Q: Which surface of the target, a DUF59 domain-containing protein, does this nanobody cover?

Target: MAHSEAASTAEQCRTALEDVTDPELPISIVDLGLIYEVTHDDGHVDVDMTLTAMGCPAAQLMVEEVEERLLELSDVESVDVDIVWDPVWTKDKMTEAGKQQLQSLGISV

Starting nanobody: DVQLVESGGGVVQPGGSLRLSCVASGYPVSKLFAGWYRQAPGKEREKVAHISRYGRESYADSAKGRFTISRDESKNTVYLQMNSLRPEDTAAYYCRAIDLRYRAYYWGQGTLVTVSS

Here is the predicted structure of the unmutated complex.
Amino acid sequence: MAHSEAASTAEQCRTALEDVTDPELPISIVDLGLIYEVTHDDGHVDVDMTLTAMGCPAAQLMVEEVEERLLELSDVESVDVDIVWDPVWTKDKMTEAGKQQLQSLGISV
Amino acid sequence: DVQLVESGGGVVQPGGSLRLSCVASGYPVSKLFAGWYRQAPGKEREKVAHISRYGRESYADSAKGRFTISRDESKNTVYLQMNSLRPEDTAAYYCRAIDLRYRAYYWGQGTLVTVSS
């Protein structure tokens, strides 16, 4: 039990997604609160993510970057990313680090 | 349609080296997420190494420091250089490529690697 602290694959995925940034803002999609759920089952990862605005022109690119980053993980064989709109994204979903990064760019949160 | 053909497998003594090749046809290898998997008898298939569309390499712990993935865009080929081979590296090695635009997954036929004295 002493080493049960090893992060689950789903936790490793969420951490890895900190490397994926929004194409409009140089802030990770995790810190922006865009990742609602990550689940892993037998090598397959499902991601529910949202967007801050409808009609984001970079949505497909962002989905591909999420998929590529997760496929780099040793326990991930395949990935599905679903764009979901419920719950509606709000600024309260951002992490404190994400809010601090926006403030450092002069953006009010 | 993407097709992948592996070659370079064979029998080698422990400590030896082999270079596997995966020739892609039908699409530029530089636009594919590509990698190598292996499956030893009685074991589940496992990821060995991959190279992203942008050239980022990643390795399983069992391969780090011994194996190198690379690609040659002019030959549309992905390579796996395997050094310091061990009996536990004995497996069928499979090339895999993913066209992320369509979530299209492609597998090669496999090439056998046997590490035995």

A: It covers an acidic helix bearing E64, E67, E68, L71 and E72, the following loop, and a strand from S78 to D80. Numbering is sequential along each chain. All structures and binding changes here are computational predictions, not observations. Each design is compared with the template, the best so far.

Q: The binder's S58, in CDR2, hydrogen-bonds to the backbone of the target's E72. Will the target be bound less tightly after S58V?

A: Yes, far less tightly, by prediction, and no reliable pose emerges. Valine lacks the hydroxyl, and its branching may also fit poorly.

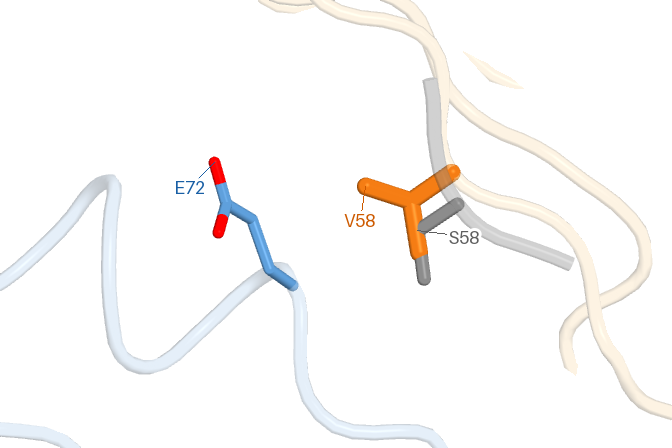
S58V near the target's E72, with the old side chain gray, the new one orange and target residues blue. Only one of the repeated predictions is pictured each time, with dashes for its possible hydrogen bonds; the text follows the consensus of the predictions, so the two can differ.

Q: S52, also in CDR2, rests against the target's E68. Does the S52W variant bind less well than the template?

A: Yes, it is predicted to bind much less well. Its placement is uncertain; tryptophan probably needs more room than the helix leaves.

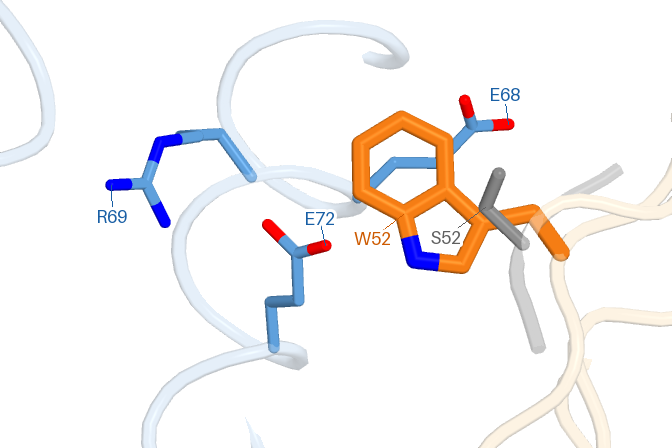
S52W with the target's E68, R69 and E72.

Q: R101, in CDR3, only grazes the target's Q60 and E64. Should R101K go into the affinity-maturation round?

A: No; it seems to undermine predicted binding, and leaves the pose unsettled. Lysine keeps the charge, and such faint contacts don't explain the loss.

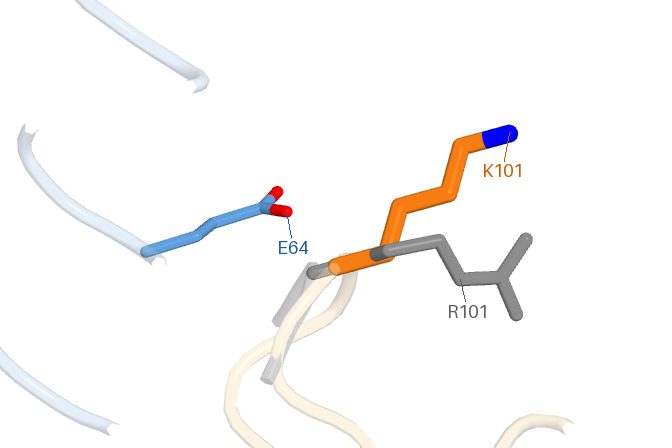
R101K beside the target's E64.

Q: Y105, in CDR3, lies against the target's S78. Would ordering Y105H give me a better binder?

A: No, a worse one is expected, without a dependable pose. The smaller ring may cover the strand less well.

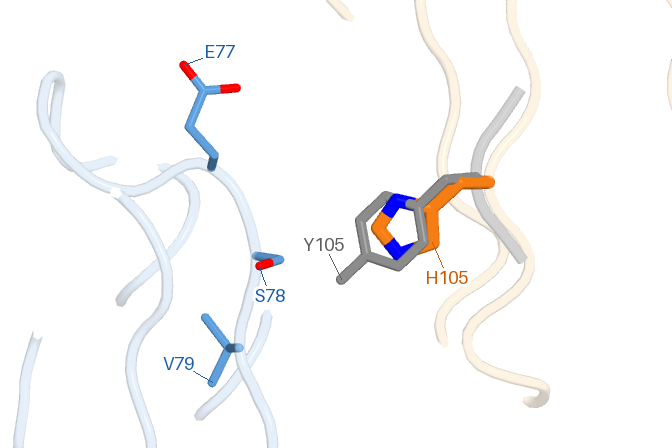
Y105H with the target's E77, S78 and V79.

Q: F33, in CDR1, touches the target's E68, L71 and E72, while Y54 and L100 touch E68. R103 forms salt bridges with E67 and D80 and a hydrogen bond to V81's backbone. Does binding get worse or better with F33K+Y54H+L100E+R103E?

A: Much worse, the model suggests, with no trustworthy pose. The new glutamates would face an acidic surface, so repulsion is plausible, though no mutation can be blamed alone.

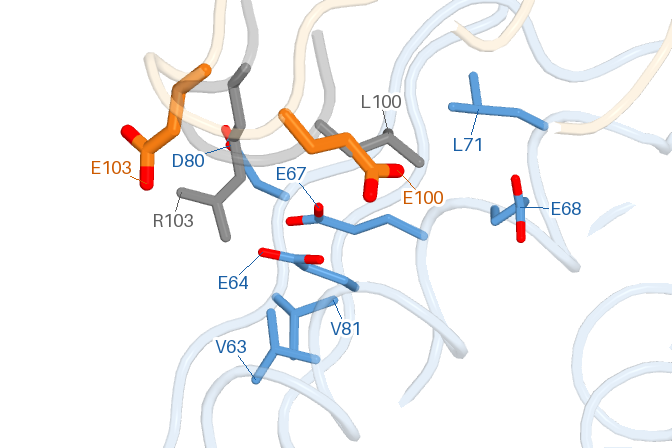
R103E and L100E laid onto the template's pose, near the target's E64, E67, E68 and D80.

Q: A34, in CDR1, makes no lasting contact with the target. Does A34M render the binder less effective?

A: No, more effective, according to the prediction, and this design becomes the template. M34 makes no lasting contact either, so contacts don't explain the gain; it might improve the nanobody's internal packing.

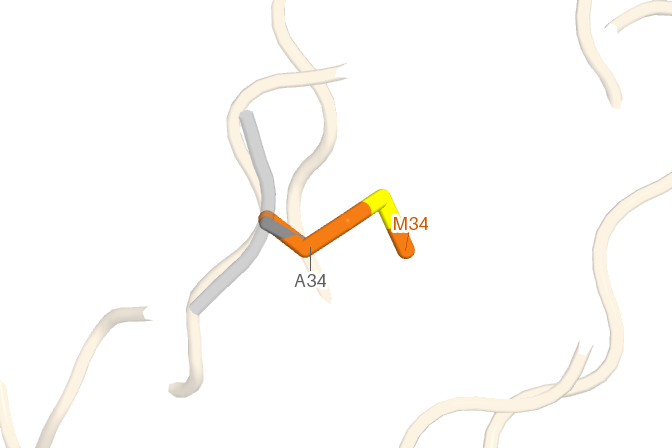
A34M, with no target residue close enough to draw.

Q: Back to Y105, which lies against the target's S78. Will the target be bound less tightly after Y105I?

A: Yes, much less tightly in the model, which finds no convincing pose. Branched isoleucine may be a poor substitute for a flat, polar-tipped ring.

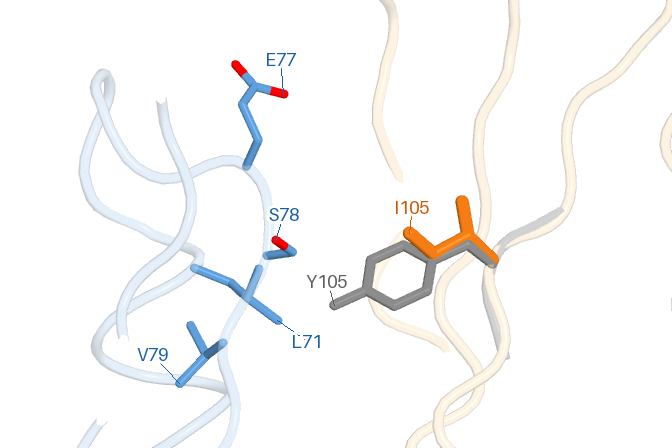
Y105I laid onto the template's pose, near the target's L71, E77, S78 and V79.

Q: R53, in CDR2, forms salt bridges with the target's E64, E65 and E68, and its backbone hydrogen-bonds to E68. Does the R53H variant bind less well than the template?

A: Yes, predicted binding falls sharply and the pose becomes uncertain. Shorter and mostly neutral, histidine probably cannot span that glutamate cluster.

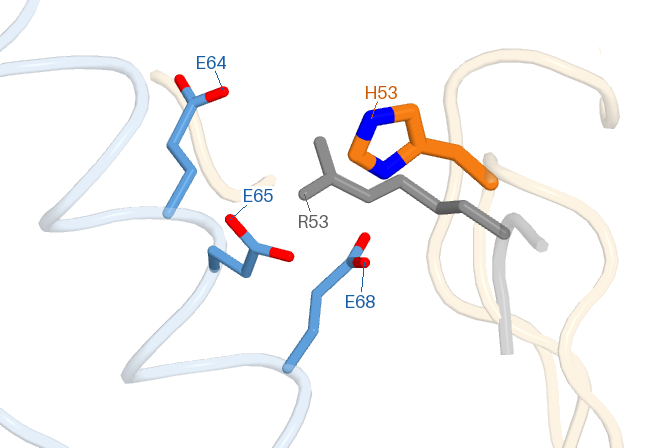
R53H with the target's E64, E65 and E68.

Q: Should Y105L, again replacing the ring against the target's S78, go into the maturation round?

A: No; it seems to undermine computed binding severely, with no reliable pose. Leucine and isoleucine both fare worse than histidine, hinting that a ring or polar group matters here.

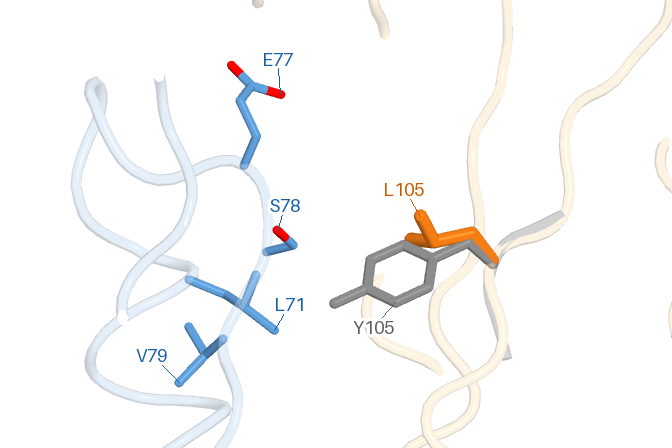
Y105L laid onto the template's pose, near the target's L71, E77, S78 and V79.

Q: S52 touches the target's E68, while E57, also in CDR2, has no stable contact. Would ordering S52A+E57T give me a better binder?

A: Yes, a better one is predicted, and it becomes the template. A52 still meets E68, and T57 stays clear. The binder's L100 now reaches E64, while S58 loses its hydrogen bond to E72, so that bond appears dispensable. A small residue at 52 and less negative charge could both help, but their effects aren't separated.

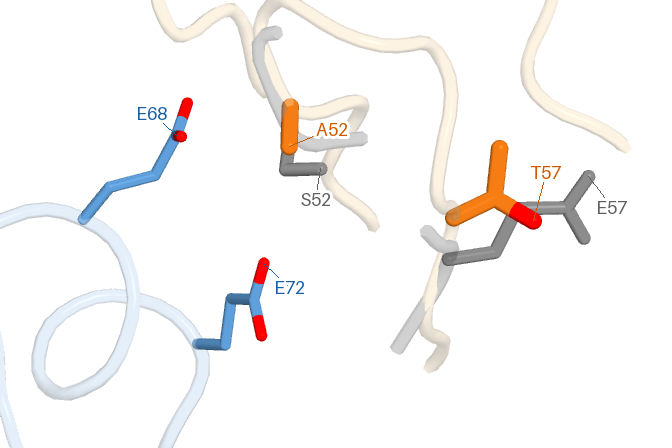
S52A and E57T with the target's E68 and E72.

Q: F33 sits against the target's E68, L71 and E72; V29, T57 and Y102 make no sustained contact. Does binding get worse or better with V29S+F33L+T57I+Y102G?

A: Far worse, by prediction, with no dependable placement. Leucine might fit the helix poorly, or glycine might loosen CDR3; the cause isn't isolated.

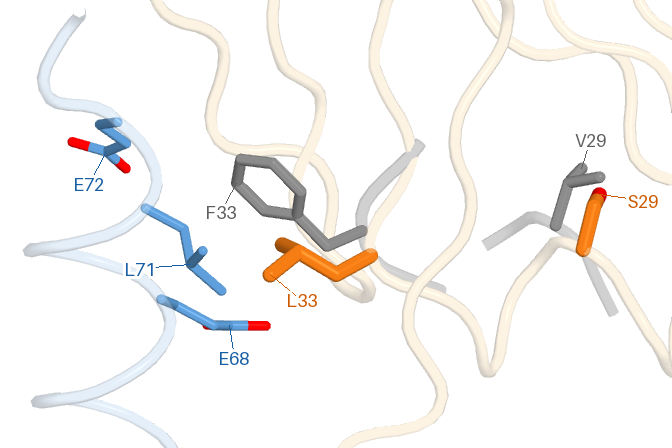
F33L and V29S with the target's E68, L71 and E72.

Q: F33 has those same contacts, Y54 just brushes the target's E68, and Y102 and A104 have no lasting partner. Does F33M+Y54S+Y102R+A104V render the binder less effective?

A: No, it is modelled as more effective and becomes the template. M33 keeps phenylalanine's partners, while S54, R102 and V104 make no stable contact. The binder's R53 gains a salt bridge to E65 and L100 touches E67. However, H50 no longer rests on E72, nor I98 on L71, and R96 loses its hydrogen bond to E77's backbone. Flexible methionine and added positive charge may suit this acidic helix, but the credit belongs to the set.

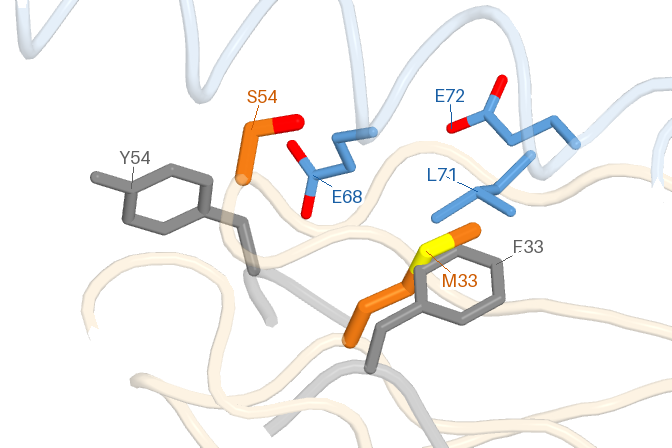
F33M and Y54S with the target's E68, L71 and E72.

Q: R56, in CDR2, forms a salt bridge with the target's E72 but sits near the like-charged R69. Will the target be bound less tightly after R56P?

A: Yes, less tightly, in the prediction. P56 has no lasting contact, although the binder's H50, R96 and I98 recover theirs. The salt bridge probably outweighs the repulsion, and proline may also strain the loop.

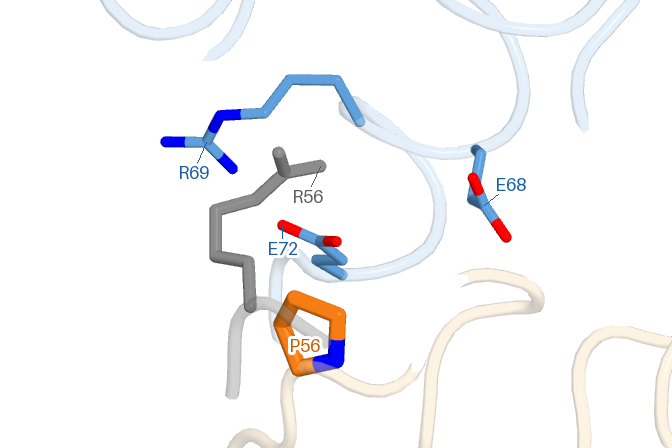
R56P with the target's E68, R69 and E72.

Q: L100, in CDR3, nestles against the target's E64, E67 and E68. Does the L100K variant bind less well than the template?

A: Yes, far less well by prediction, with no convincing pose. Despite the surrounding acids, this position probably needs nonpolar bulk against the glutamates' carbon stems, which also fits the earlier design containing L100E.

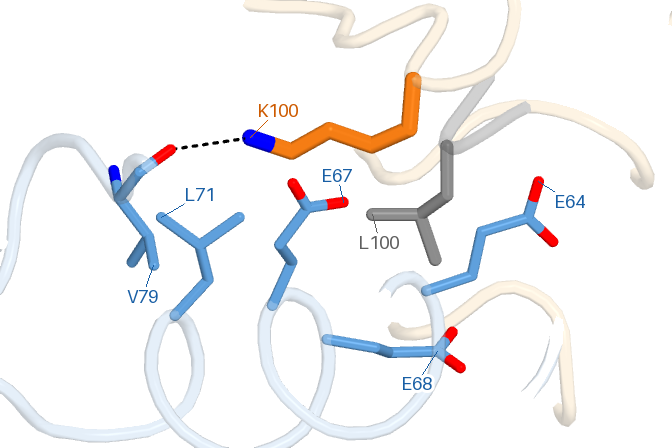
L100K with the target's E64, E67, E68, L71 and V79.

Q: R103, in CDR3, forms salt bridges with the target's E67 and D80 and now hydrogen-bonds to V79's backbone. Should R103H go into the maturation round?

A: Yes; it seems to boost predicted binding, and becomes the template. H103 hydrogen-bonds to E67 and D80, and the binder's H50, R96 and I98 regain their lost contacts. The compact ring may let the nanobody settle better while still engaging both acids.

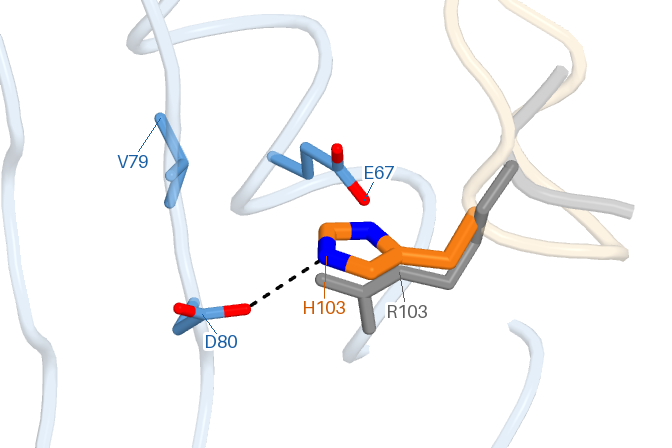
R103H with the target's E67, V79 and D80.

Q: R56 pairs with the target's E72. Y105 touches S78 and now hydrogen-bonds to E67 and V79's backbone. Would ordering R56N+Y105R give me a better binder?

A: No, a far worse one is expected, in a different pose. N56 hydrogen-bonds to E72's backbone, and R105 forms a salt bridge with E64. Giving up both the E72 salt bridge and tyrosine's hold on the strand may dislodge the binder, though neither mutation is isolated.

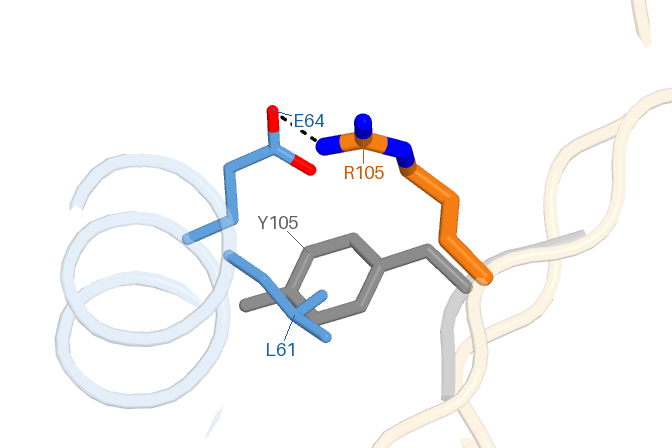
Y105R near the target's L61 and E64, with the old binder laid onto the new pose.

Q: Which design is best overall?

A: The one carrying F33M+A34M+S52A+Y54S+E57T+Y102R+R103H+A104V. It is predicted to bind far better than the start, with a confidently modelled interface.

Final nanobody: DVQLVESGGGVVQPGGSLRLSCVASGYPVSKLMMGWYRQAPGKEREKVAHIARSGRTSYADSAKGRFTISRDESKNTVYLQMNSLRPEDTAAYYCRAIDLRRHVYYWGQGTLVTVSS

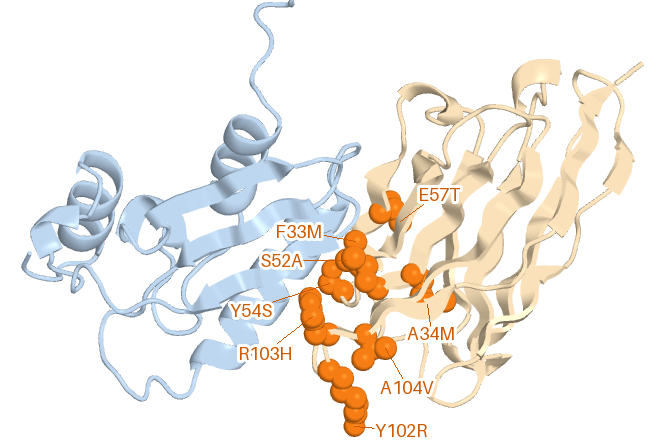
The final complex, with the target pale blue, the binder pale orange and side chains that differ from the start as orange spheres.

Q: What does this target want from a binder?

A: The predictions favor arginines at binder positions 53 and 56 facing the helix's glutamates, with nonpolar M33, I98 and L100 against the helix and a small residue at 52. They favor histidine over arginine at 103, between the target's E67 and D80, and tyrosine at 105 along the strand. The binder's Y37, K47, H50 and R96 add hydrogen bonds to the target's stretch from L71 to E77, though none is tested by mutation. Methionine at 34 helps without touching the target.

The predictions argue against bulk at 52, valine at 58, charge at 100, lysine at 101, and replacing R53, R56 or Y105. Even on this acidic surface, positive charge appears useful only where the side chain also fits.